# Refining a nanobody against an acyl carrier protein

The target, an acyl carrier protein from Chloroflexota: MAIYSTPAEVSSEIEALVKEHVSMDVDLSPDTLLEDDLSVDSLERVELGVKLEKKFGISLPDDKIRQSATVGDLIQLVLDAQNASNVH

The starting nanobody (VHH): QVQLQESGGGLVQAGGSLRLSCAASGSTSGIFYMGWYRQAPGKEREQVAGIFDFGATFYADSVKGRFTISRDNDTVYLQMNSLKPEDTAVYYCAANVLRTSSWADYDEYWGQGTQVTVSS

Co-folded model of the target and the binder:
């Protein structure tokens, strides 16, 4: 089933979604700061989180989204959420 | 061009451990992600674990808590503990290498694979 993105696809899909959200065509790196570099404050990060949930079919708690400071943090968060669907 | 050389496979009893290595050579500066995949006879290839250049990691649910991925320069290691017969497969290393500054624009390179056999 192709409903989950591979890790390389996760990074490229986050890149596209972030660029669309901020309406900027800028190079992103794992160290790019969401607030200082892209003007995405903590409330706007929750909006970005909703877009990530829809894109990847995952659930992201608001607290974890607010704690994400960089693009790299978003990548790790999505990877973790894709693997957290069933803990037995 | 990137070349990948796997090593460390072999035969081991259930409950045992193996450590796989994947050494990348060639034009390695653009590698942003290296992953381990496995394919058992009659099954589809699946990603087992991987690591980004910035340190983010991925583990499949079936190996979480038993396998640990790590990186030292252009060499990636997979420490496989508490091995089960179900882990028997050919393990492949793959690297994703940027062509530009965008993660959407990369090439993928593969090793030739190393056999891991876990006996009961």
């Amino acid at each position: 089933m192709a409903i989950y993105s591979t890790p390389a696809e996760v990074s490229s899909e986050i890149e596209a979604l972030v660029k669309e959200h901020v309406s900027m065509d800028v190079d992103l790196s794992p160290d790019t700061l969401l607030e200082d570099d892209l003007s995405v404050d903590s409330l706007e990060r929750v909006e970005l989180g909703v877009k990530l949930e829809k894109k990847f079919g995952i659930s992201l708690p608001d607290d974890k989204i607010r704690q994400s400071a960089t693009v790299g943090d978003l990548i790790q968060l999505v990877l973790d959420a894709q693997n957290a669907s069933n803990v037995h | 061009q990137v070349q990948l050389q796997e090593s460390g496979g072999g035969l081991v009893q259930a409950g045992g451990s193996l450590r796989l290595s994947c050494a990348a050579s060639g034009s390695t500066s653009g590698i942003f992600y290296m992953g381990w995949y496995r394919q058992a006879p009659g099954k589809e290839r699946e990603q087992v674990a991987g690591i980004f250049d910035f340190g983010a990691t991925f583990y499949a649910d079936s190996v979480k808590g038993r396998f640990t991925i790590s990186r030292d320069n252009d060499t990636v290691y997979l420490q496989m503990n508490s091995l089960k017969p179900e882990d028997t497969a050919v393990y492949y290393c793959a690297a994703n290498v940027l062509r530009t500054s965008s993660w959407a624009d990369y090439d993928e390179y593969w090793g030739q694979g190393t056999q891991v056999t876990v006996s009961s």

The site combined helical stretches of the target, around P7–E15 and V71–N83, with the loop from D27 to P30. The nanobody approached it mainly through CDR2 and CDR3. Residues are numbered sequentially along each chain, not by an antibody scheme.

All structures and effects described here are computational predictions, untested by experiment. Each candidate was built from, and compared with, the baseline, meaning the best design up to that point. Substituted residues always belong to the nanobody.

## 1. F52→L and L98→K

F52 in CDR2 rested against the target's P7, S11, I75 and L79, while L98 in CDR3 made no lasting contact. Predicted affinity decreased. L52 kept only P7, and K98 stayed off the target. Leucine was probably too short to span this largely nonpolar patch, although its effect was not isolated.

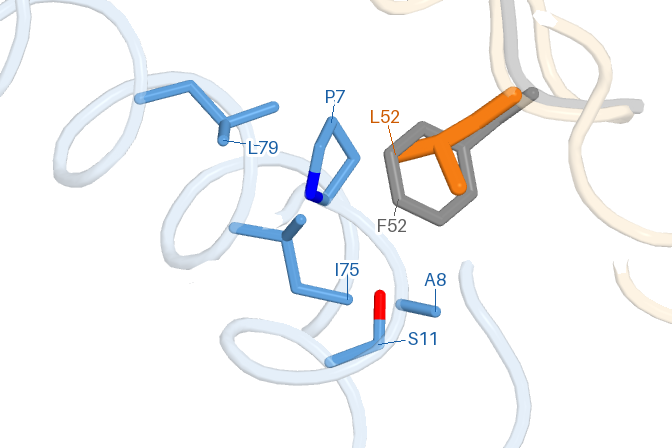
F52→L beside target P7, S11, I75 and L79, with the old side chain gray, the new one orange and target residues blue. The close-ups each come from a single predicted structure, whose polar contacts are dashed; the description keeps to bonds found in a majority of the models.

## 2. F58→Y

F58 in CDR2 lay against the target's P7 and N83. Predicted affinity was essentially unchanged, so the baseline stayed. Y58 kept both partners, suggesting that the ring did the work and the hydroxyl added little.

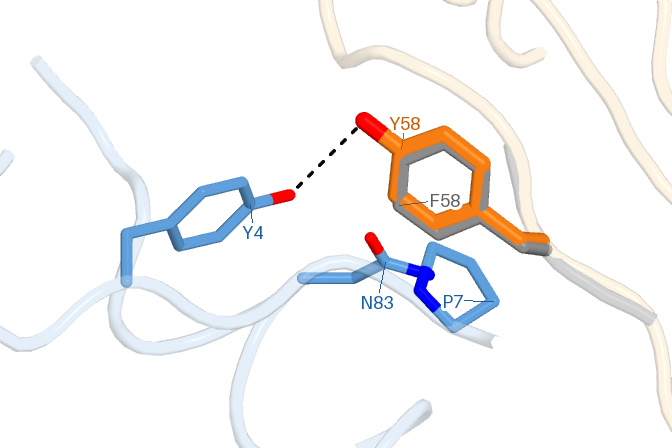
F58→Y with target Y4, P7 and N83.

## 3. A56→V and S101→T

A56 in CDR2 touched the target's Q76, and S101 in CDR3 hydrogen-bonded to its D27. The pair lowered predicted affinity. Both positions kept their partners, and T101 added close contact with D27. However, the nanobody's T57 lost its backbone hydrogen bond to Q76, and F54 left target G72. The branched valine may have nudged CDR2 out of place.

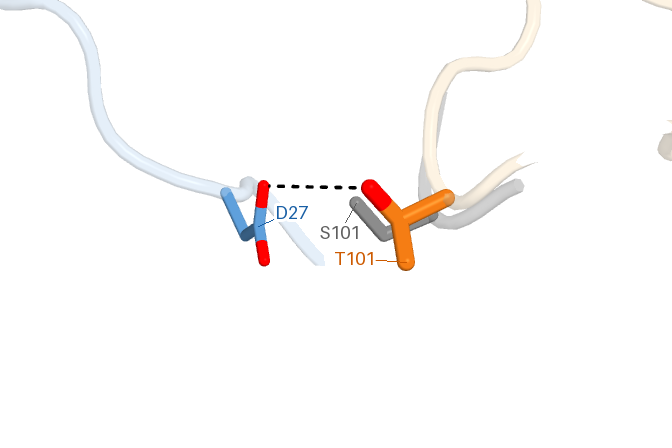
S101→T with target D27.

## 4. F32→Y and F52→I

F32 in CDR1 contacted the target's A8, and F52 covered P7, S11, I75 and L79. Predicted affinity fell sharply, and the complex could not be modelled reliably. Losing the ring at 52 was a plausible cause, as in candidate 1, but Y32 may have contributed.

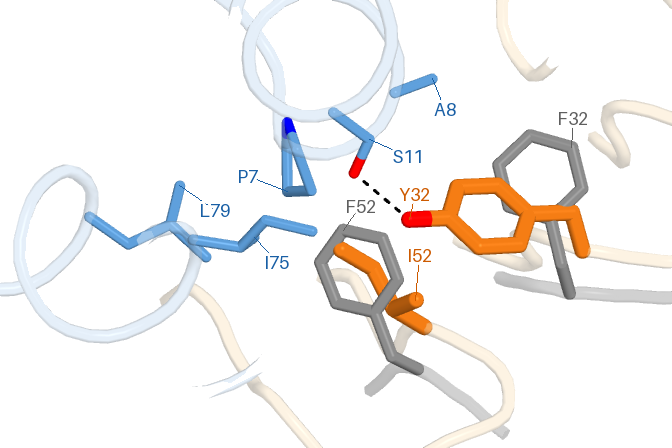
F52→I and F32→Y with target P7, A8, S11, I75 and L79.

## 5. S102→R

S102 in CDR3 formed a hydrogen bond with the target's E15. This substitution decreased predicted affinity. Arginine might seem a natural partner for glutamate, but R102 lost the bond and sat near the target's positively charged K19. Repulsion probably compounded the loss.

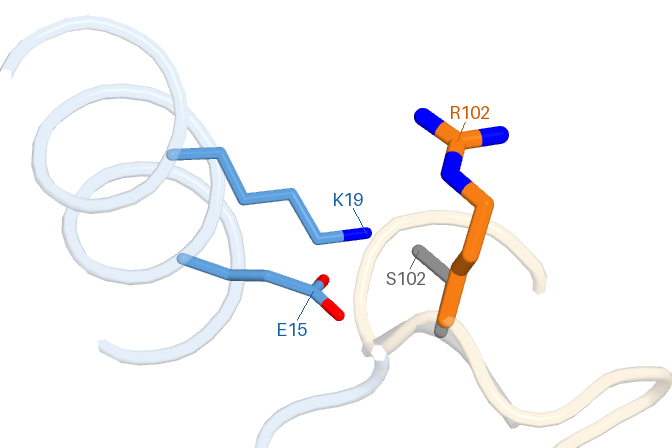
S102→R with target E15 and K19.

## 6. F58→E and Y59→F

In CDR2, F58 touched the target's P7 and N83, while Y59 made a backbone hydrogen bond to N83. Predicted affinity went down. E58 exchanged its packing for a hydrogen bond to target Y4, and F59 merely grazed N83. The new polar contact apparently could not make up for the loosened hold on P7 and N83.

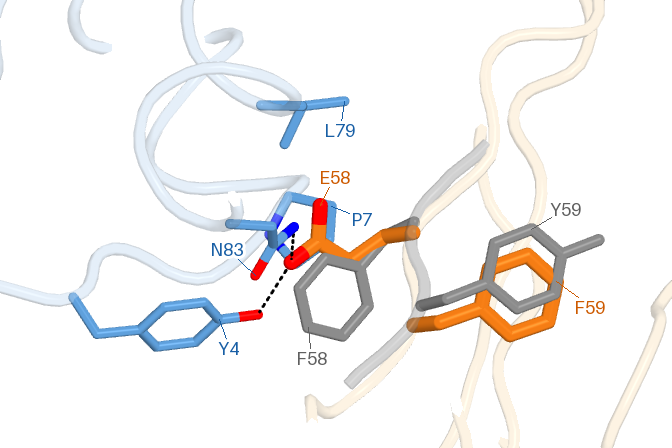
F58→E and Y59→F with target Y4, P7, L79 and N83.

## 7. F52→Y and S101→N

F52 sat against the target's P7, S11, I75 and L79, and S101 hydrogen-bonded to D27. Predicted affinity increased, and this candidate became the baseline.

Y52 still packed against S11, I75 and L79, and it now hydrogen-bonded to the target backbone at P7, A8 and S11. N101 kept the bond to D27 and fitted more snugly against it. Nearby, the nanobody's Y33 took over contact with A8 from F32 and Y106. Tyrosine seemed to add polar anchoring while preserving the ring, though this pair alone could not apportion the gain.

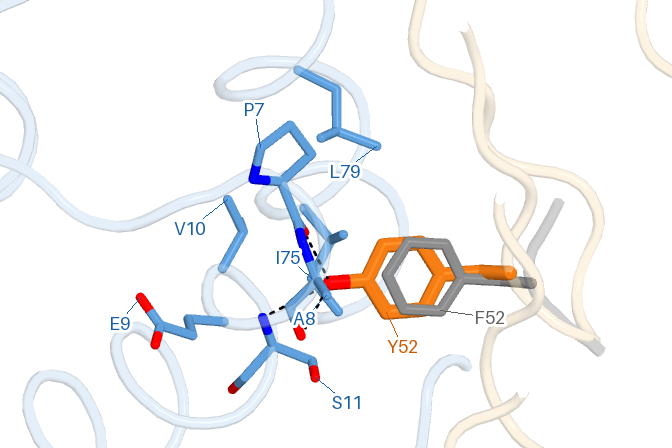
F52→Y with target P7, A8, S11, I75 and L79.

## 8. S102→V and A104→N

In CDR3, S102 hydrogen-bonded to the target's E15, and A104 lightly brushed S12 and E15. The result was a decrease in predicted affinity. N104 gained a backbone hydrogen bond to E15, but V102 only skimmed E15, K19 and D27. A nonpolar side chain without serine's hydroxyl was probably ill suited to these charged neighbors.

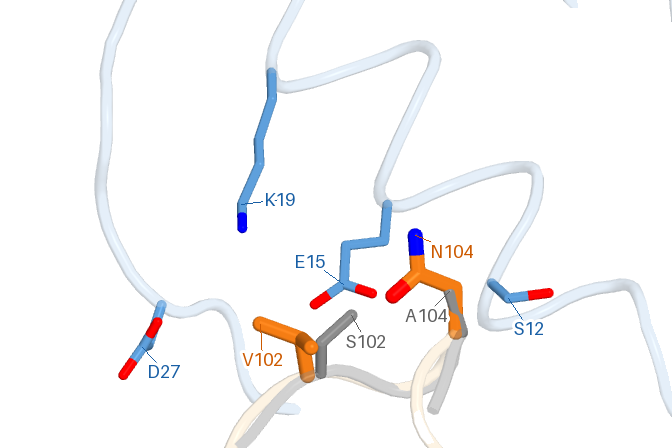
S102→V and A104→N with target S12, E15, K19 and D27.

## 9. Y52→N

Y52 bonded to the target backbone at P7, A8 and S11 and leaned on I75 and L79. Predicted affinity dropped steeply, and no dependable binding arrangement emerged. Asparagine can form hydrogen bonds, but presumably lacked the reach and nonpolar surface needed here.

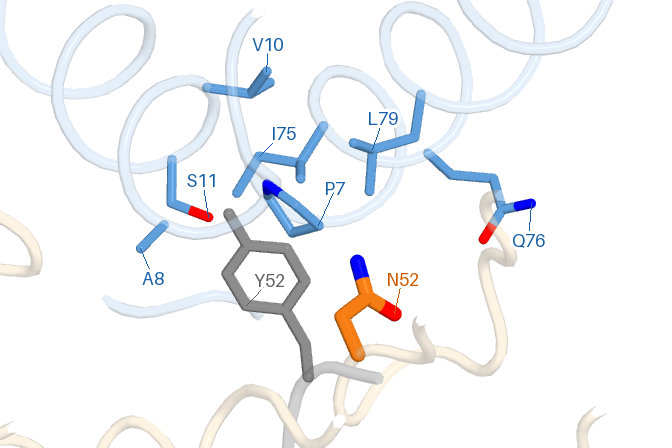
Y52→N with target P7, A8, S11, I75 and L79.

## 10. Y33→H and W103→F

Y33 in CDR1 touched the target's P7 and A8. W103 in CDR3 nestled among S11, S12, E15, S29, P30, V71 and I75, with a backbone hydrogen bond to E15. Together the substitutions greatly decreased predicted affinity. H33 lost A8, F103 lost S29, V71 and I75, and the nanobody's Y52 no longer bonded to A8 or S11. The smaller rings likely left gaps, with either substitution a possible cause.

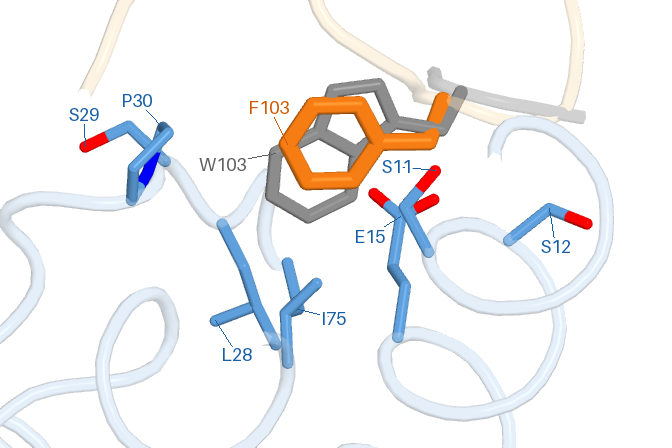
W103→F with target S11, S12, E15, S29, P30 and I75.

## 11. Y52→F and N101→G

Y52 held the target backbone at P7, A8 and S11, and N101 hydrogen-bonded to D27. Predicted affinity declined. F52 packed much as in the starting design but made no hydrogen bonds, while G101 had only faint contact with E15, D27 and L28. Either loss of polar anchoring could have accounted for the result.

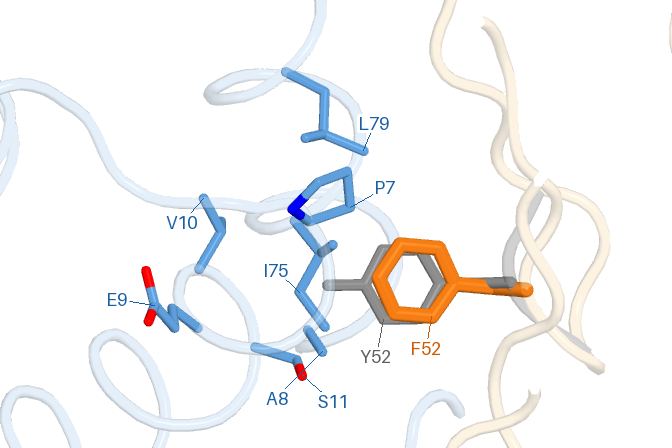
Y52→F with target P7, A8, S11, I75 and L79.

## 12. F58→L

The ring of F58 contacted the target's P7 and N83. A large decrease in predicted affinity followed. L58 kept P7 but traded N83 for L79, and the nanobody's Y52 lost its bonds to A8 and S11. Since tyrosine had been tolerated at 58, a flat aromatic ring appeared to matter more than hydrophobicity alone, perhaps by keeping CDR2 properly seated.

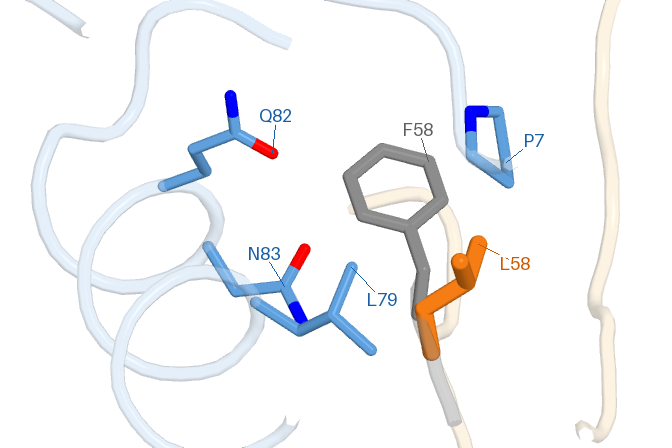
F58→L with target P7, L79, Q82 and N83.

## 13. Y106→N

Y106 in CDR3 had only a glancing contact with the target's E9. Predicted affinity increased, making this the new baseline. N106 had no persistent target contact, but the nanobody's A104 gained a backbone hydrogen bond to E15. Removing a bulky ring may have let CDR3 settle, though the contacts did not fully explain the gain.

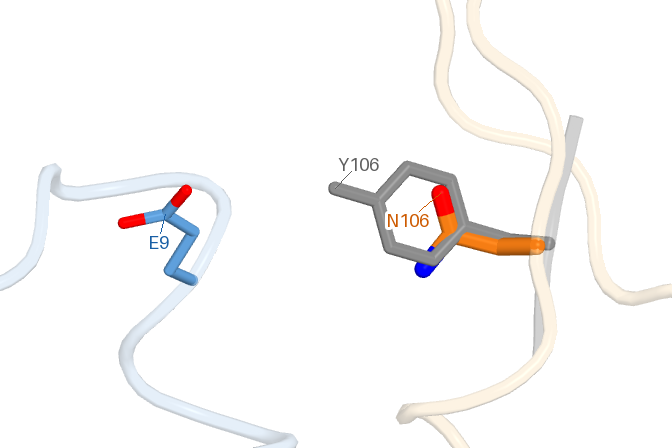
Y106→N with target E9.

## 14. Y52→F

Y52 still combined packing with hydrogen bonds to the target backbone at P7, A8 and S11. Removing only its hydroxyl decreased predicted affinity. F52 touched P7, S11, I75 and L79, but the hydrogen bonds were gone. This isolated the value of the hydroxyl and suggested that it had contributed to the gain in candidate 7.

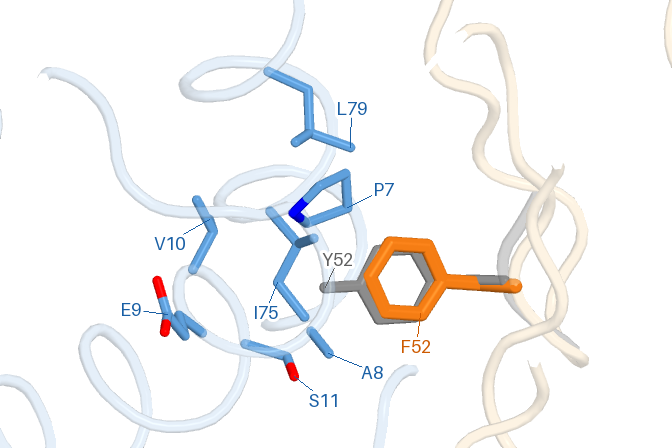
Y52→F with target P7, A8, S11, I75 and L79.

## 15. G55→T and F58→M

In CDR2, G55 just reached the target's Q76, and F58 lay against P7 and N83. Predicted affinity was much lower, with no trustworthy model of the complex. Losing the ring at 58 echoed candidate 12, but replacing a flexible glycine could also have strained the loop.

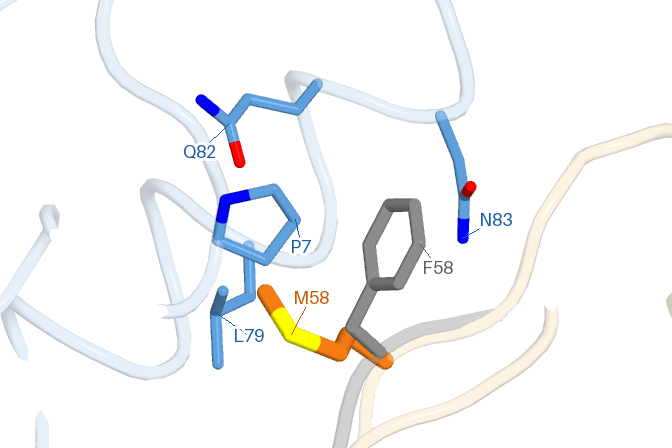
F58→M, with the variant overlaid on the baseline's pose, beside target P7, L79, Q82 and N83.

## 16. W103→F

W103 contacted the target's S11, S12, E15, V71 and I75, along with loop residues L28, S29 and P30. On its own, this substitution strongly decreased predicted affinity. F103 kept the backbone hydrogen bond to E15 but lost L28, S29 and V71, and the nanobody's Y52 again lost its bonds to A8 and S11. Tryptophan's larger double ring seemed necessary to fill the space between the helices and the loop.

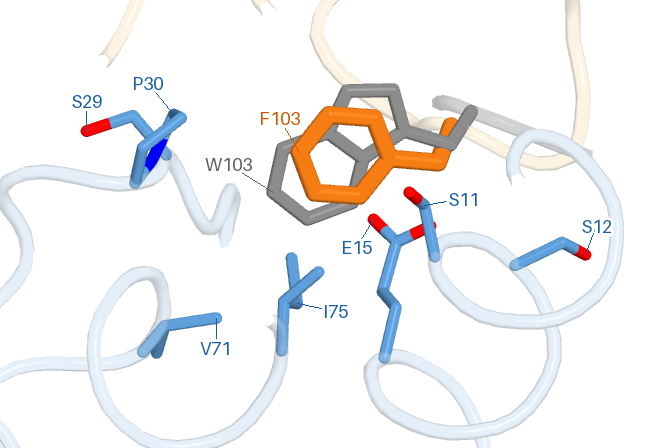
W103→F with target S11, S12, E15, S29, P30, V71 and I75.

## 17. Y52→P and F54→L

Y52 bridged the target's P7–S11 stretch and I75 and L79, while F54, also in CDR2, touched P30, G72 and I75. Predicted affinity decreased markedly, and the nanobody could not be placed with any certainty. Both aromatic rings were gone, and proline may have distorted the backbone, so the separate importance of F54 remained unknown.

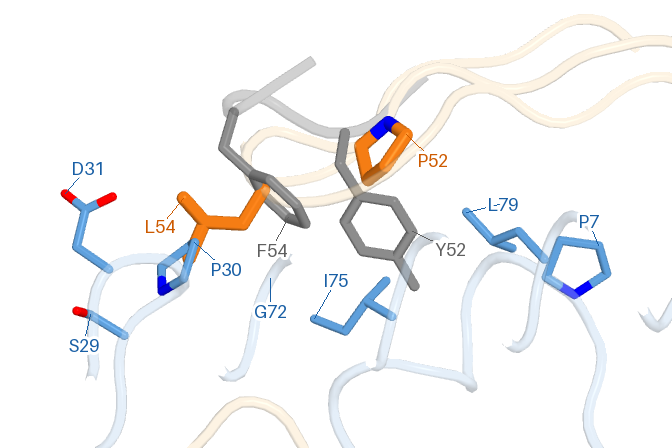
Y52→P and F54→L, with the variant overlaid on the baseline's pose, beside target P7, P30, G72, I75 and L79.

## The resulting design

Candidate 13 was the best overall, carrying F52→Y, S101→N and Y106→N. Its predicted affinity exceeded that of the starting nanobody, and its interface was modelled with confidence.

Its sequence: QVQLQESGGGLVQAGGSLRLSCAASGSTSGIFYMGWYRQAPGKEREQVAGIYDFGATFYADSVKGRFTISRDNDTVYLQMNSLKPEDTAVYYCAANVLRTNSWADNDEYWGQGTQVTVSS

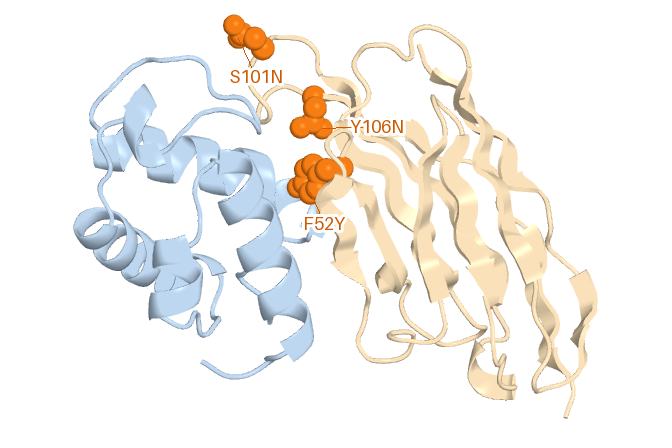
The final complex, with the target pale blue, the nanobody pale orange and side chains that differ from the start as orange spheres.

## What this target wants from a binder

The predictions favored an aromatic core. Nanobody position 52 did best with tyrosine, which packed against target I75 and L79 while hydrogen-bonding to the backbone at P7, A8 and S11. Position 103 needed tryptophan to span the helices and the L28–P30 loop. Position 58 accepted phenylalanine or tyrosine against P7 and N83. Y33 and F54 added packing, though neither was changed alone.

Around that core, the models favored small polar side chains: serine at 102 for target E15 and, less certainly, asparagine at 101 for D27. Backbone hydrogen bonds from T57, Y59 and A104 to target Q76, N83 and E15 completed the interface. At the peripheral position 106, asparagine was preferred to tyrosine.

The predictions argued against non-aromatic residues at 52 or 58, a smaller ring at 103, and a positive charge at 102 beside the target's K19.